The target is GTP pyrophosphokinase from Erysipelotrichales, possibly a single domain of it.

Target sequence: MLELALEIAINAHKGQYDDCGMPYIFHPLHVACNVKTIKEKTVALLHDVIEDTEITLNDIKNYGFSNDIIEALDAITRSEDEDYSKYIETVSKNKIATKVKLADLDHNSDISRIKGPDKEDFKRLEKYKKAKEYLGSF

Starting binder: MSEELKRDYRRVMAIAQRLEDDARAVFGPSELLRDAVEIIRRFRRSYERDYERELAEALRAEARQ

The predicted pose of the binder on its target:
């Protein structure tokens, strides 16, 4: 199933780029490098697909991924109006999602990826630091 | 279980090679190309390590059946 997750992520993120001009697929690949199981890598590869593309959780279910993958993806996908602290609490209740989110936060906290950081960027980095401390305390 | 893991491994490594080839075709010599190739190669090594461990676990489980 990791092969299928990689194919889905490559196709879903096609035409998307990060702030440095790198194709967006390299973010899920980087996060996948920093987790320790094939299931964690599967979730890492897919973790932004629902949030950042037109693919839905139901579409992912229809590919036939196991329930533990689906539950982790559901936990790690933030709703548009969801309180961030509540979202992180939801993530903390899923072991796979926690591992993937910690790796995701490490990558997103890399200030060298931010062009000309301002006050809003530093506020966001502080938010990420607190989330990492909370998730890492379990 | 073990046969699915082996098939998935071969297919993922083929996709990773295709990503590297595509990156070289799209990017000229650049920091972006170097970074992309490094990420792909780190992913391959990380996945191979997990694959070897989980394949061994699957083979042991199958031997007990």

All structures and changes in binding described here were computed, and none has been tested in the lab.

The first mutant combined Ile40Trp and Phe43Met on the binder's second helix. Ile40 had rested against target Phe26, and Phe43 against target Leu29, Ala32 and Leu45. Predicted affinity was far lower, and no reliable bound structure emerged. Both new side chains were still hydrophobic, so the trouble may have been their shape.

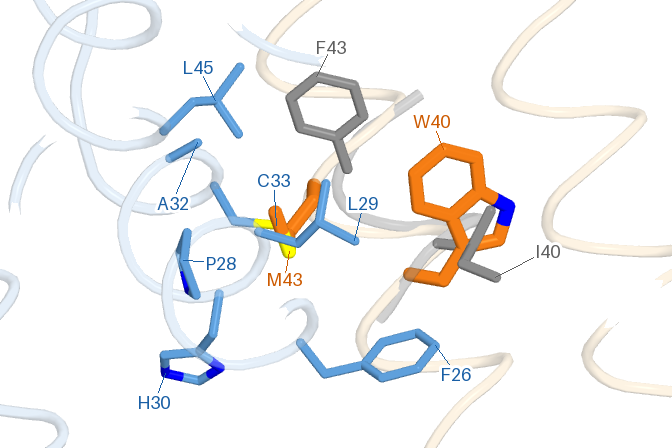
Ile40Trp and Phe43Met overlaid on the earlier pose near target Phe26, Leu29 and Ala32, with old side chains gray, new ones orange and target residues blue. Here and below, any dashes link polar atoms that lie close in one sampled model; only those that persist from model to model count as bonds in the text.

Next, the starting design received Arg18Lys and Glu54Gly. Arg18, on the first helix, had formed a salt bridge with target Glu7, while Glu54 touched target Ile38 and hydrogen-bonded to its backbone. Predicted affinity fell sharply, leaving the binder's placement uncertain. Glycine has no side chain to make that bond and tends to loosen helices, which may have contributed.

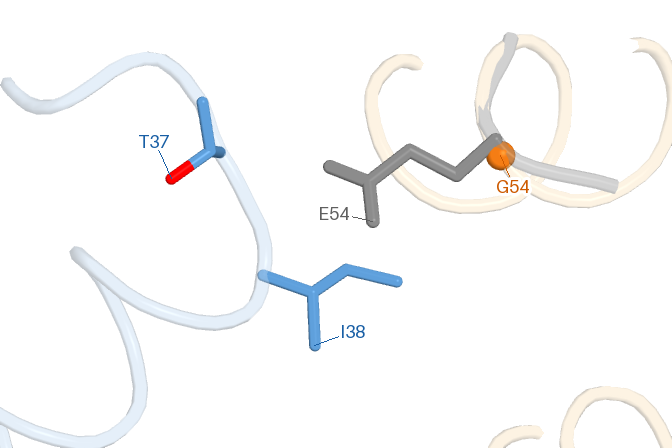
Glu54Gly overlaid on the earlier pose beside target Thr37 and Ile38.

Asp8Glu came with Leu32Tyr. Asp8 had hydrogen-bonded to the backbone of target Met1 and Leu2, and Leu32 had leaned on target Met22. This mutant had much lower predicted affinity. Glu8 extended its bonding to target Glu3, and Tyr32 bonded to the backbone of target Cys20, but binder Arg18 lost its salt bridge and positions 32 and 36 lost Met22. The larger side chains may have nudged the helices out of place.

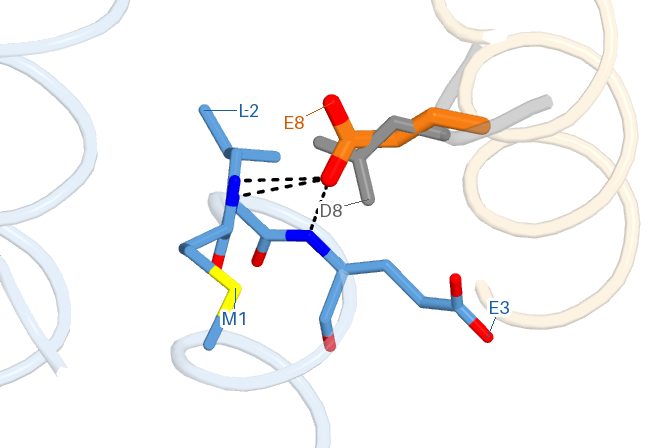
Asp8Glu with target Met1, Leu2 and Glu3.

Leu5Phe and Arg18Asn changed a leucine that grazed target Ile38 and the arginine paired with target Glu7. The result was a large drop in predicted affinity. Phe5 settled against Ile38, but Asn18 made no lasting contact and binder Asp8 let go of target Met1. The added packing apparently could not offset those losses.

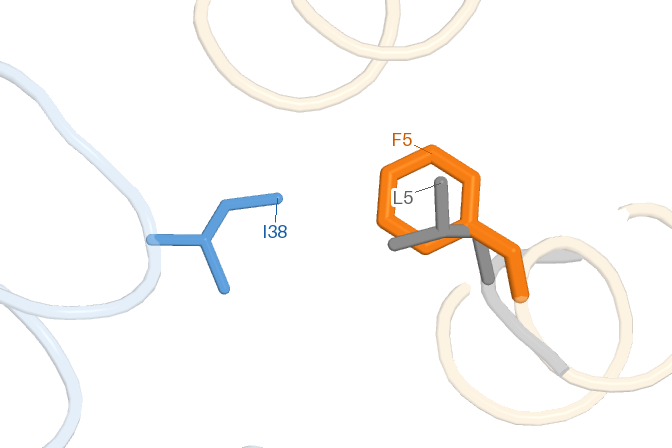
Leu5Phe next to target Ile38.

Asp8Phe and Glu54Gln replaced acids that bonded to the target's backbone, the former at Met1 and Leu2, the latter at Ile38. Predicted affinity was far lower, with no dependable binding arrangement. Phenylalanine's side chain cannot reproduce aspartate's hydrogen bonds, a plausible cause, though neutralizing position 54 could also have mattered.

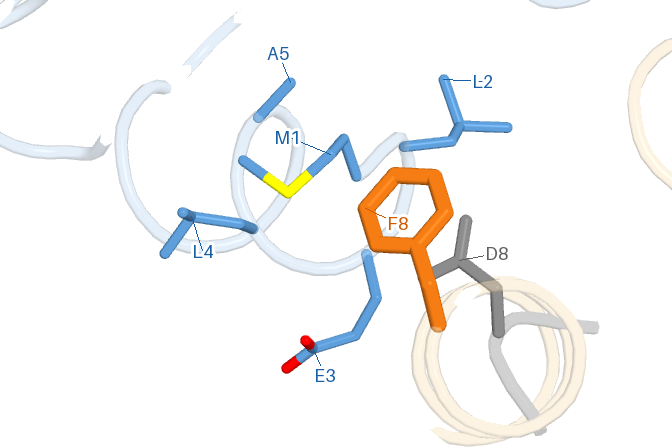
Asp8Phe overlaid on the earlier pose near target Met1 through Ala5.

Another mutant paired Leu19Met, at a leucine touching target Ile10, with Glu54Arg, at the glutamate beside target Ile38. Predicted affinity dropped steeply, and the binder could not be placed with confidence. Arginine's side chain donates hydrogen bonds where glutamate's accepts them, so it may have suited that backbone poorly. The more flexible methionine could have shared the blame.

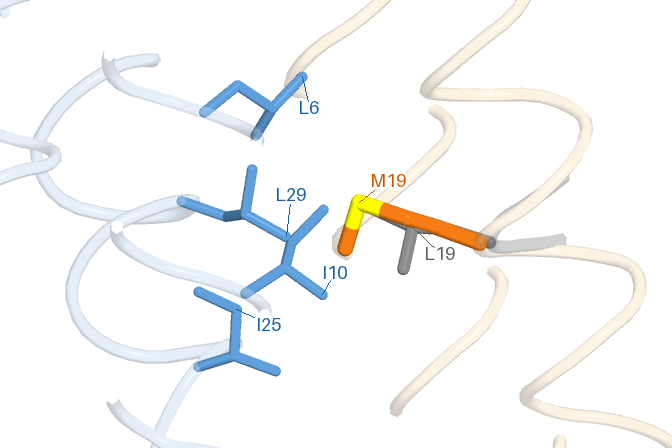
Leu19Met among target Leu6, Ile10, Ile25 and Leu29.

Ile15Arg and Leu32Asn followed, still on the starting design. Ile15 had lain across target Glu3, Leu6 and Glu7, and Leu32 against target Met22. Predicted affinity was higher, and this mutant became the current lead.

Arg15 stretched along target Leu6, Glu7 and Ile10 and formed a salt bridge with Glu7, while binder Arg18 lost its own. Asn32 kept the Met22 contact. Arginine plausibly suited this mixed surface, laying its hydrocarbon stem on the hydrophobic residues and its charged tip by the acid, although neither swap was tested alone.

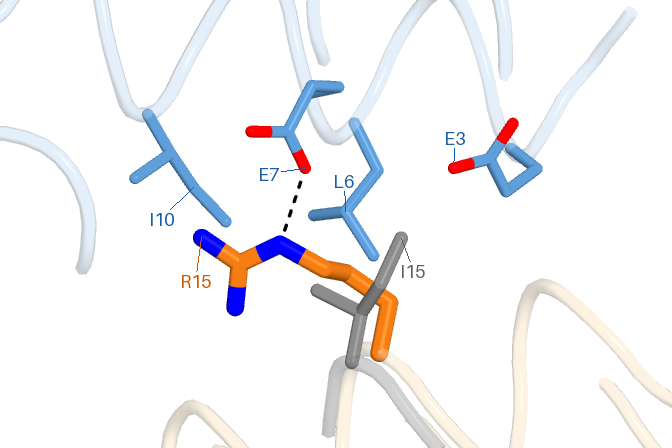
Ile15Arg with target Glu3, Leu6, Glu7 and Ile10.

With those swaps carried forward, the next mutant added Arg11Phe and Asp50Leu. Arg11 had touched target Glu3, and Asp50 had sat against target Lys36 and Thr37 while forming a salt bridge with Lys41. Predicted affinity fell far below the current lead's, and no convincing complex formed. Hydrophobic side chains may have been poor company for these charged neighbors.

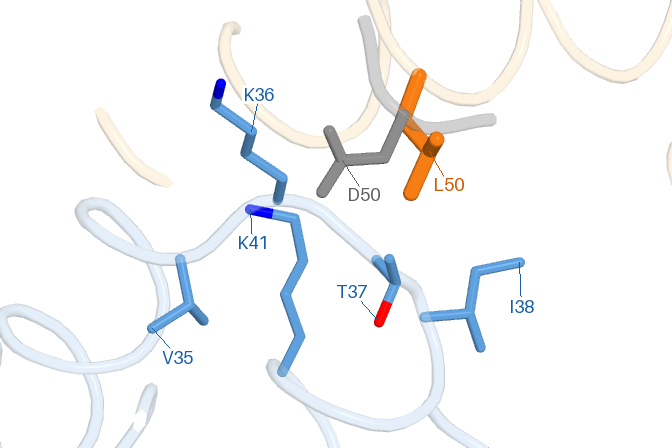
Asp50Leu near target Lys36, Thr37 and Lys41.

Val12Met and Tyr51Phe altered a valine nestled against target Leu2 and Glu3 and a tyrosine that only brushed target Ile38. Predicted affinity was much lower. Without a trustworthy bound structure the cause stayed unclear, but methionine may have been too long for valine's spot.

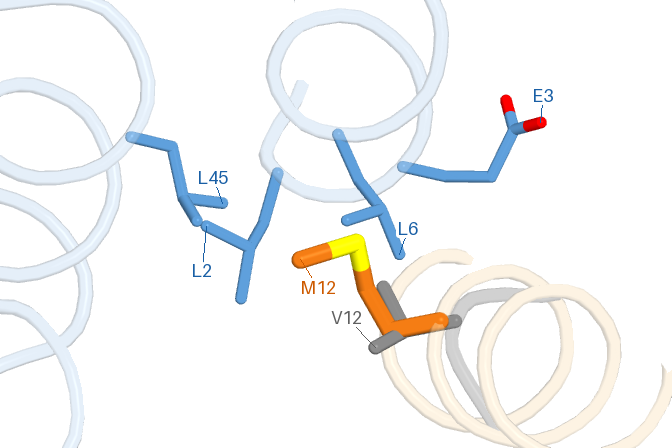
Val12Met overlaid on the earlier pose among target Leu2, Glu3, Leu6 and Leu45.

Asp50Ala trimmed the partner of target Lys41, and Arg64Ala replaced a residue with no regular target contact. Predicted affinity was about the same, and neither swap was kept. Ala50 only skimmed the target, while binder Arg53 gained packing against target Lys36. The salt bridge at position 50 thus seemed dispensable.

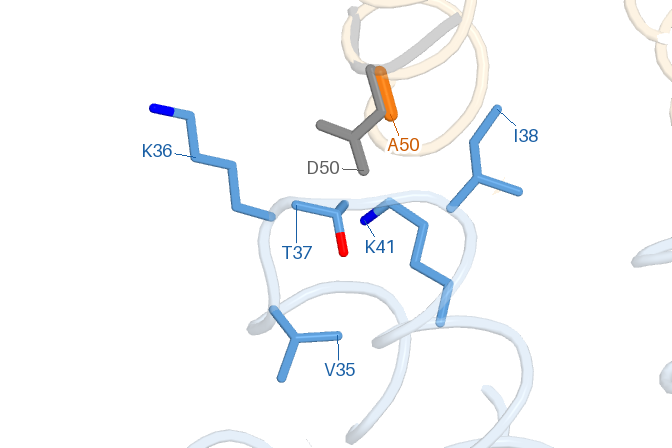
Asp50Ala beside target Lys36, Ile38 and Lys41.

Asp50Glu lengthened that same acid, alongside Asp35Phe at a position touching target Met22. Predicted affinity came out lower. Phe35 stayed on Met22, and Glu50 moved its salt bridge from target Lys41 to Lys36. Nearby, binder Ser46 and Tyr47 lost some packing and Arg53 lost its backbone hydrogen bond. The longer acid may have disturbed its neighbors, though Phe35 could not be ruled out.

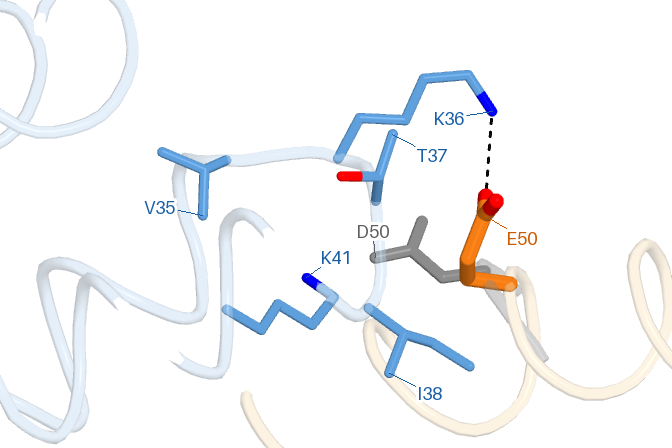
Asp50Glu with target Lys36, Thr37, Ile38 and Lys41.

Arg11Tyr and Arg53Lys exchanged the arginine resting on target Glu3 and the one bonded to the backbone of target Lys36. A large loss of predicted affinity followed, and the binding geometry was unresolved. Both mutants with a ring at position 11 had now fared badly, hinting that arginine better suited the acidic Glu3, though each carried another swap.

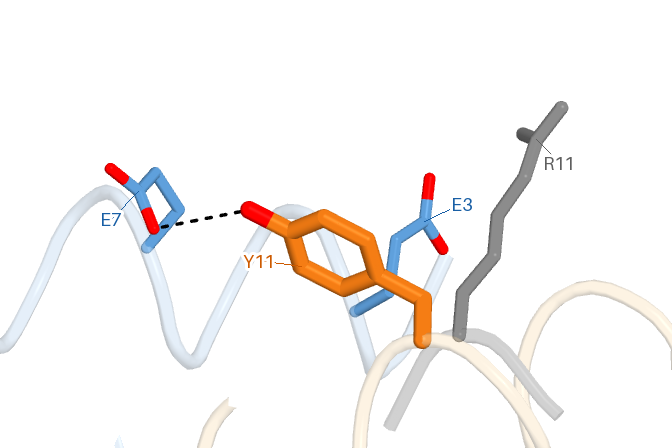
Arg11Tyr near target Glu3 and Glu7.

Arg15Lys and Glu54Lys put lysines in place of the salt bridge partner of target Glu7 and the backbone partner of target Ile38. Predicted affinity was far lower. The binder adopted a different pose, with Lys15 pairing with target Asp110 and hydrogen-bonding to Ser112, and Lys54 left without a stable partner. Keeping a positive charge at 15 was apparently not enough to hold the original site when the charge at 54 was reversed.

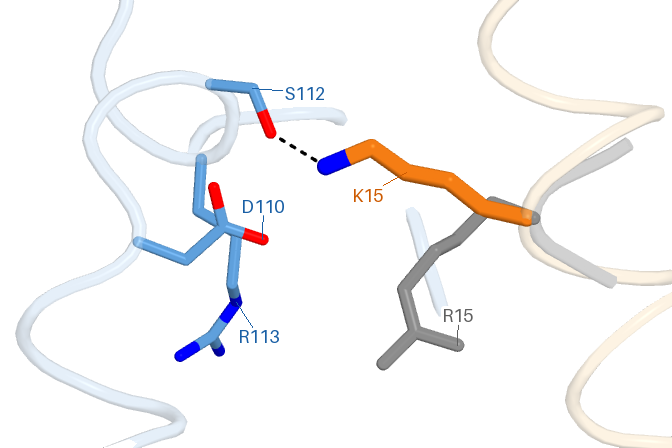
Arg15Lys with the old binder overlaid on the new pose, near target Asp110, Ser112 and Arg113.

On the second helix, Ile39Glu and Arg42Asn changed an isoleucine lying against target Phe26 and Leu29 and an arginine touching target Cys33. Predicted affinity declined heavily. Glu39 kept Phe26 and hydrogen-bonded to target His30 but lost Leu29, while Asn42 scarcely reached Cys33. Placing a charge on this hydrophobic patch probably cost more than the hydrogen bond returned.

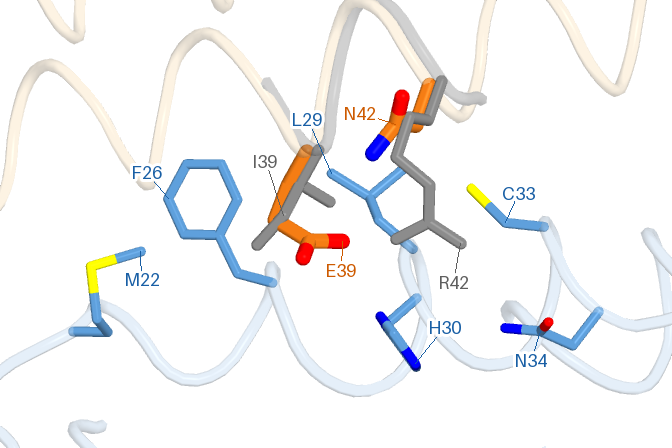
Ile39Glu and Arg42Asn with target Phe26, Leu29, His30 and Cys33.

Phe27Met and Arg41Asp involved a ring resting on target Pro23 and an arginine with no persistent target contact. Predicted affinity rose, making this the current lead. Met27 stayed on Pro23, and Asp41 remained out of contact. Elsewhere, binder Leu19 reached target Phe26 and binder Asn32 bonded to the backbone of target Cys20, while binder Phe43 lost target Leu45. Flexible methionine may have let the helices settle differently, but an indirect effect of the charge change was also possible.

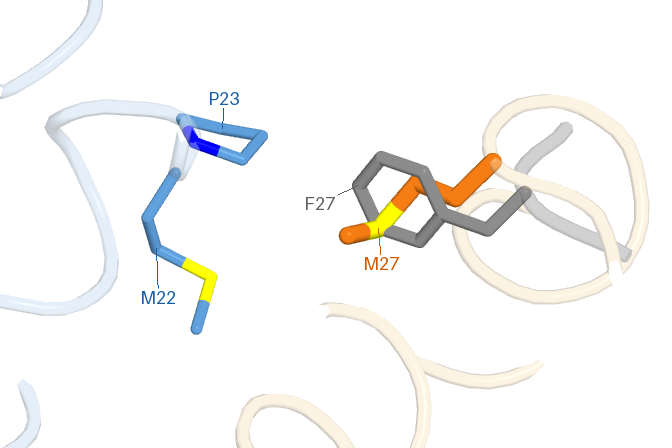
Phe27Met beside target Met22 and Pro23.

On that background came Ala23Thr, at an alanine with no regular target contact, and Asp50Ser, at the acid paired with target Lys41. Predicted affinity hardly moved, so the current lead stood. Thr23 met target Phe26 as binder Leu19 lost it, and Ser50 bonded to the backbone of target Lys36 as binder Arg53 let go. The contacts seemed mostly to have changed hands.

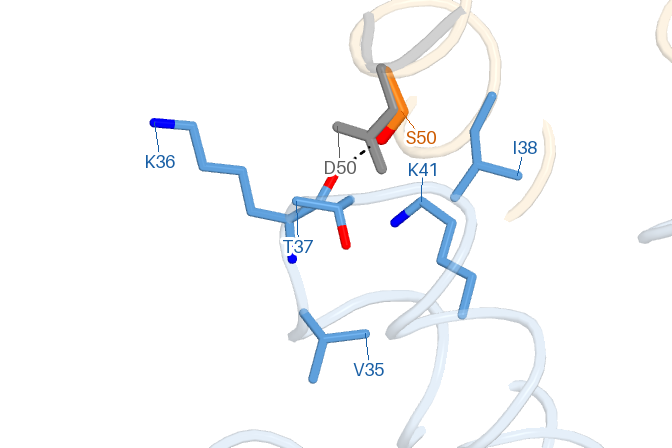
Asp50Ser near target Lys36, Thr37 and Lys41.

Ala23Thr was also paired with Ala16Leu, which enlarged a residue just within reach of target Leu6. Predicted affinity was essentially unchanged, and the pair was not kept. Leu16 pressed against Leu6, binder Phe43 gained target Cys33 and Leu45, and Thr23 again took over target Phe26 from binder Leu19. The contacts did not explain why the extra packing brought no benefit.

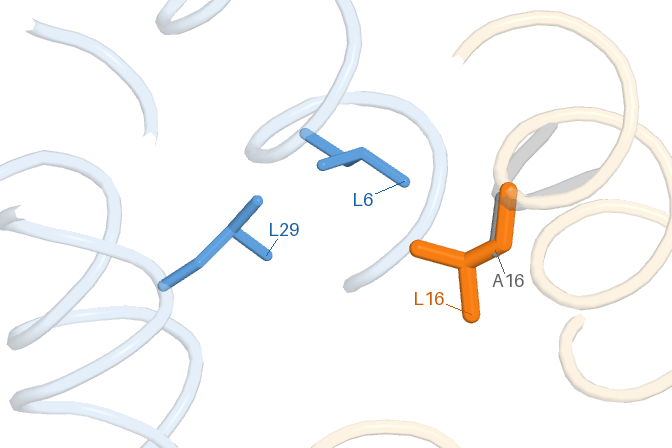
Ala16Leu with target Leu6 and Leu29.

Met27Gln and Arg53Gly changed the methionine on target Pro23 and the arginine bonded to the backbone of target Lys36. Predicted affinity was much lower, and neither new residue held a contact. Polar glutamine was probably a poorer match for the proline ring, and glycine may have weakened the second helix.

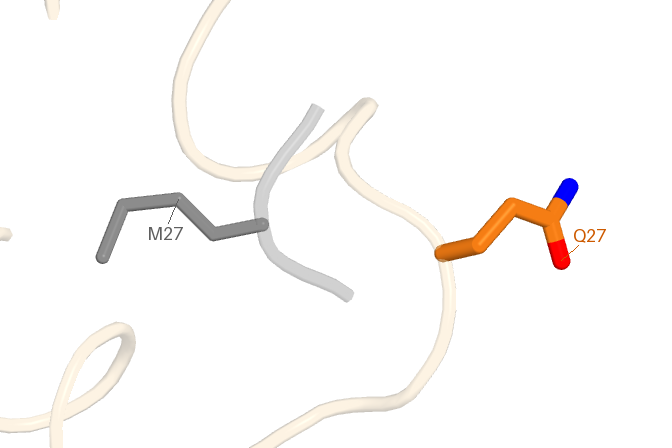
Met27Gln with the old binder overlaid on the new pose and no target residue close enough to draw.

The best design overall carried Ile15Arg, Phe27Met, Leu32Asn and Arg41Asp. Its predicted affinity was far higher than the starting design's, and its interface was modeled with confidence.

Final binder: MSEELKRDYRRVMARAQRLEDDARAVMGPSENLRDAVEIIDRFRRSYERDYERELAEALRAEARQ

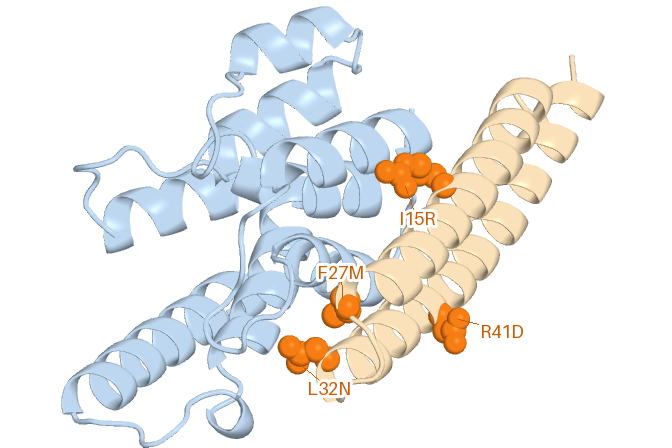
The final complex, with the target pale blue, the binder pale orange and the changed side chains as orange spheres.

For this target, the predictions favored a hydrophobic center: binder Leu19, Ala36, Ile39, Ile40 and Phe43 covering target Ile10, Phe26, Leu29 and Ala32. Flanking it were compact Val12 on target Leu2, nonpolar Met27 on target Pro23, and small, polar Asn32 by target Cys20 and Met22. Arginines at 11, 15 and 18 faced the target's acidic Glu3 and Glu7, with Arg18's salt bridge present again in the final model. Binder Asp8 and Glu54 supplied acids for bonding to the target's backbone, while Ser46, Tyr47 and Arg53 lined the target stretch from Cys33 to Lys41. Position 50 tolerated small alanine or serine.

The predictions disfavored mutants with a charge at 39, a ring at 11, bulkier residues at 8, 12 or 40, glycine in the second helix, or any tested replacement of Arg18 or Glu54. Because swaps always came in pairs, each of these single-position preferences remains an inference.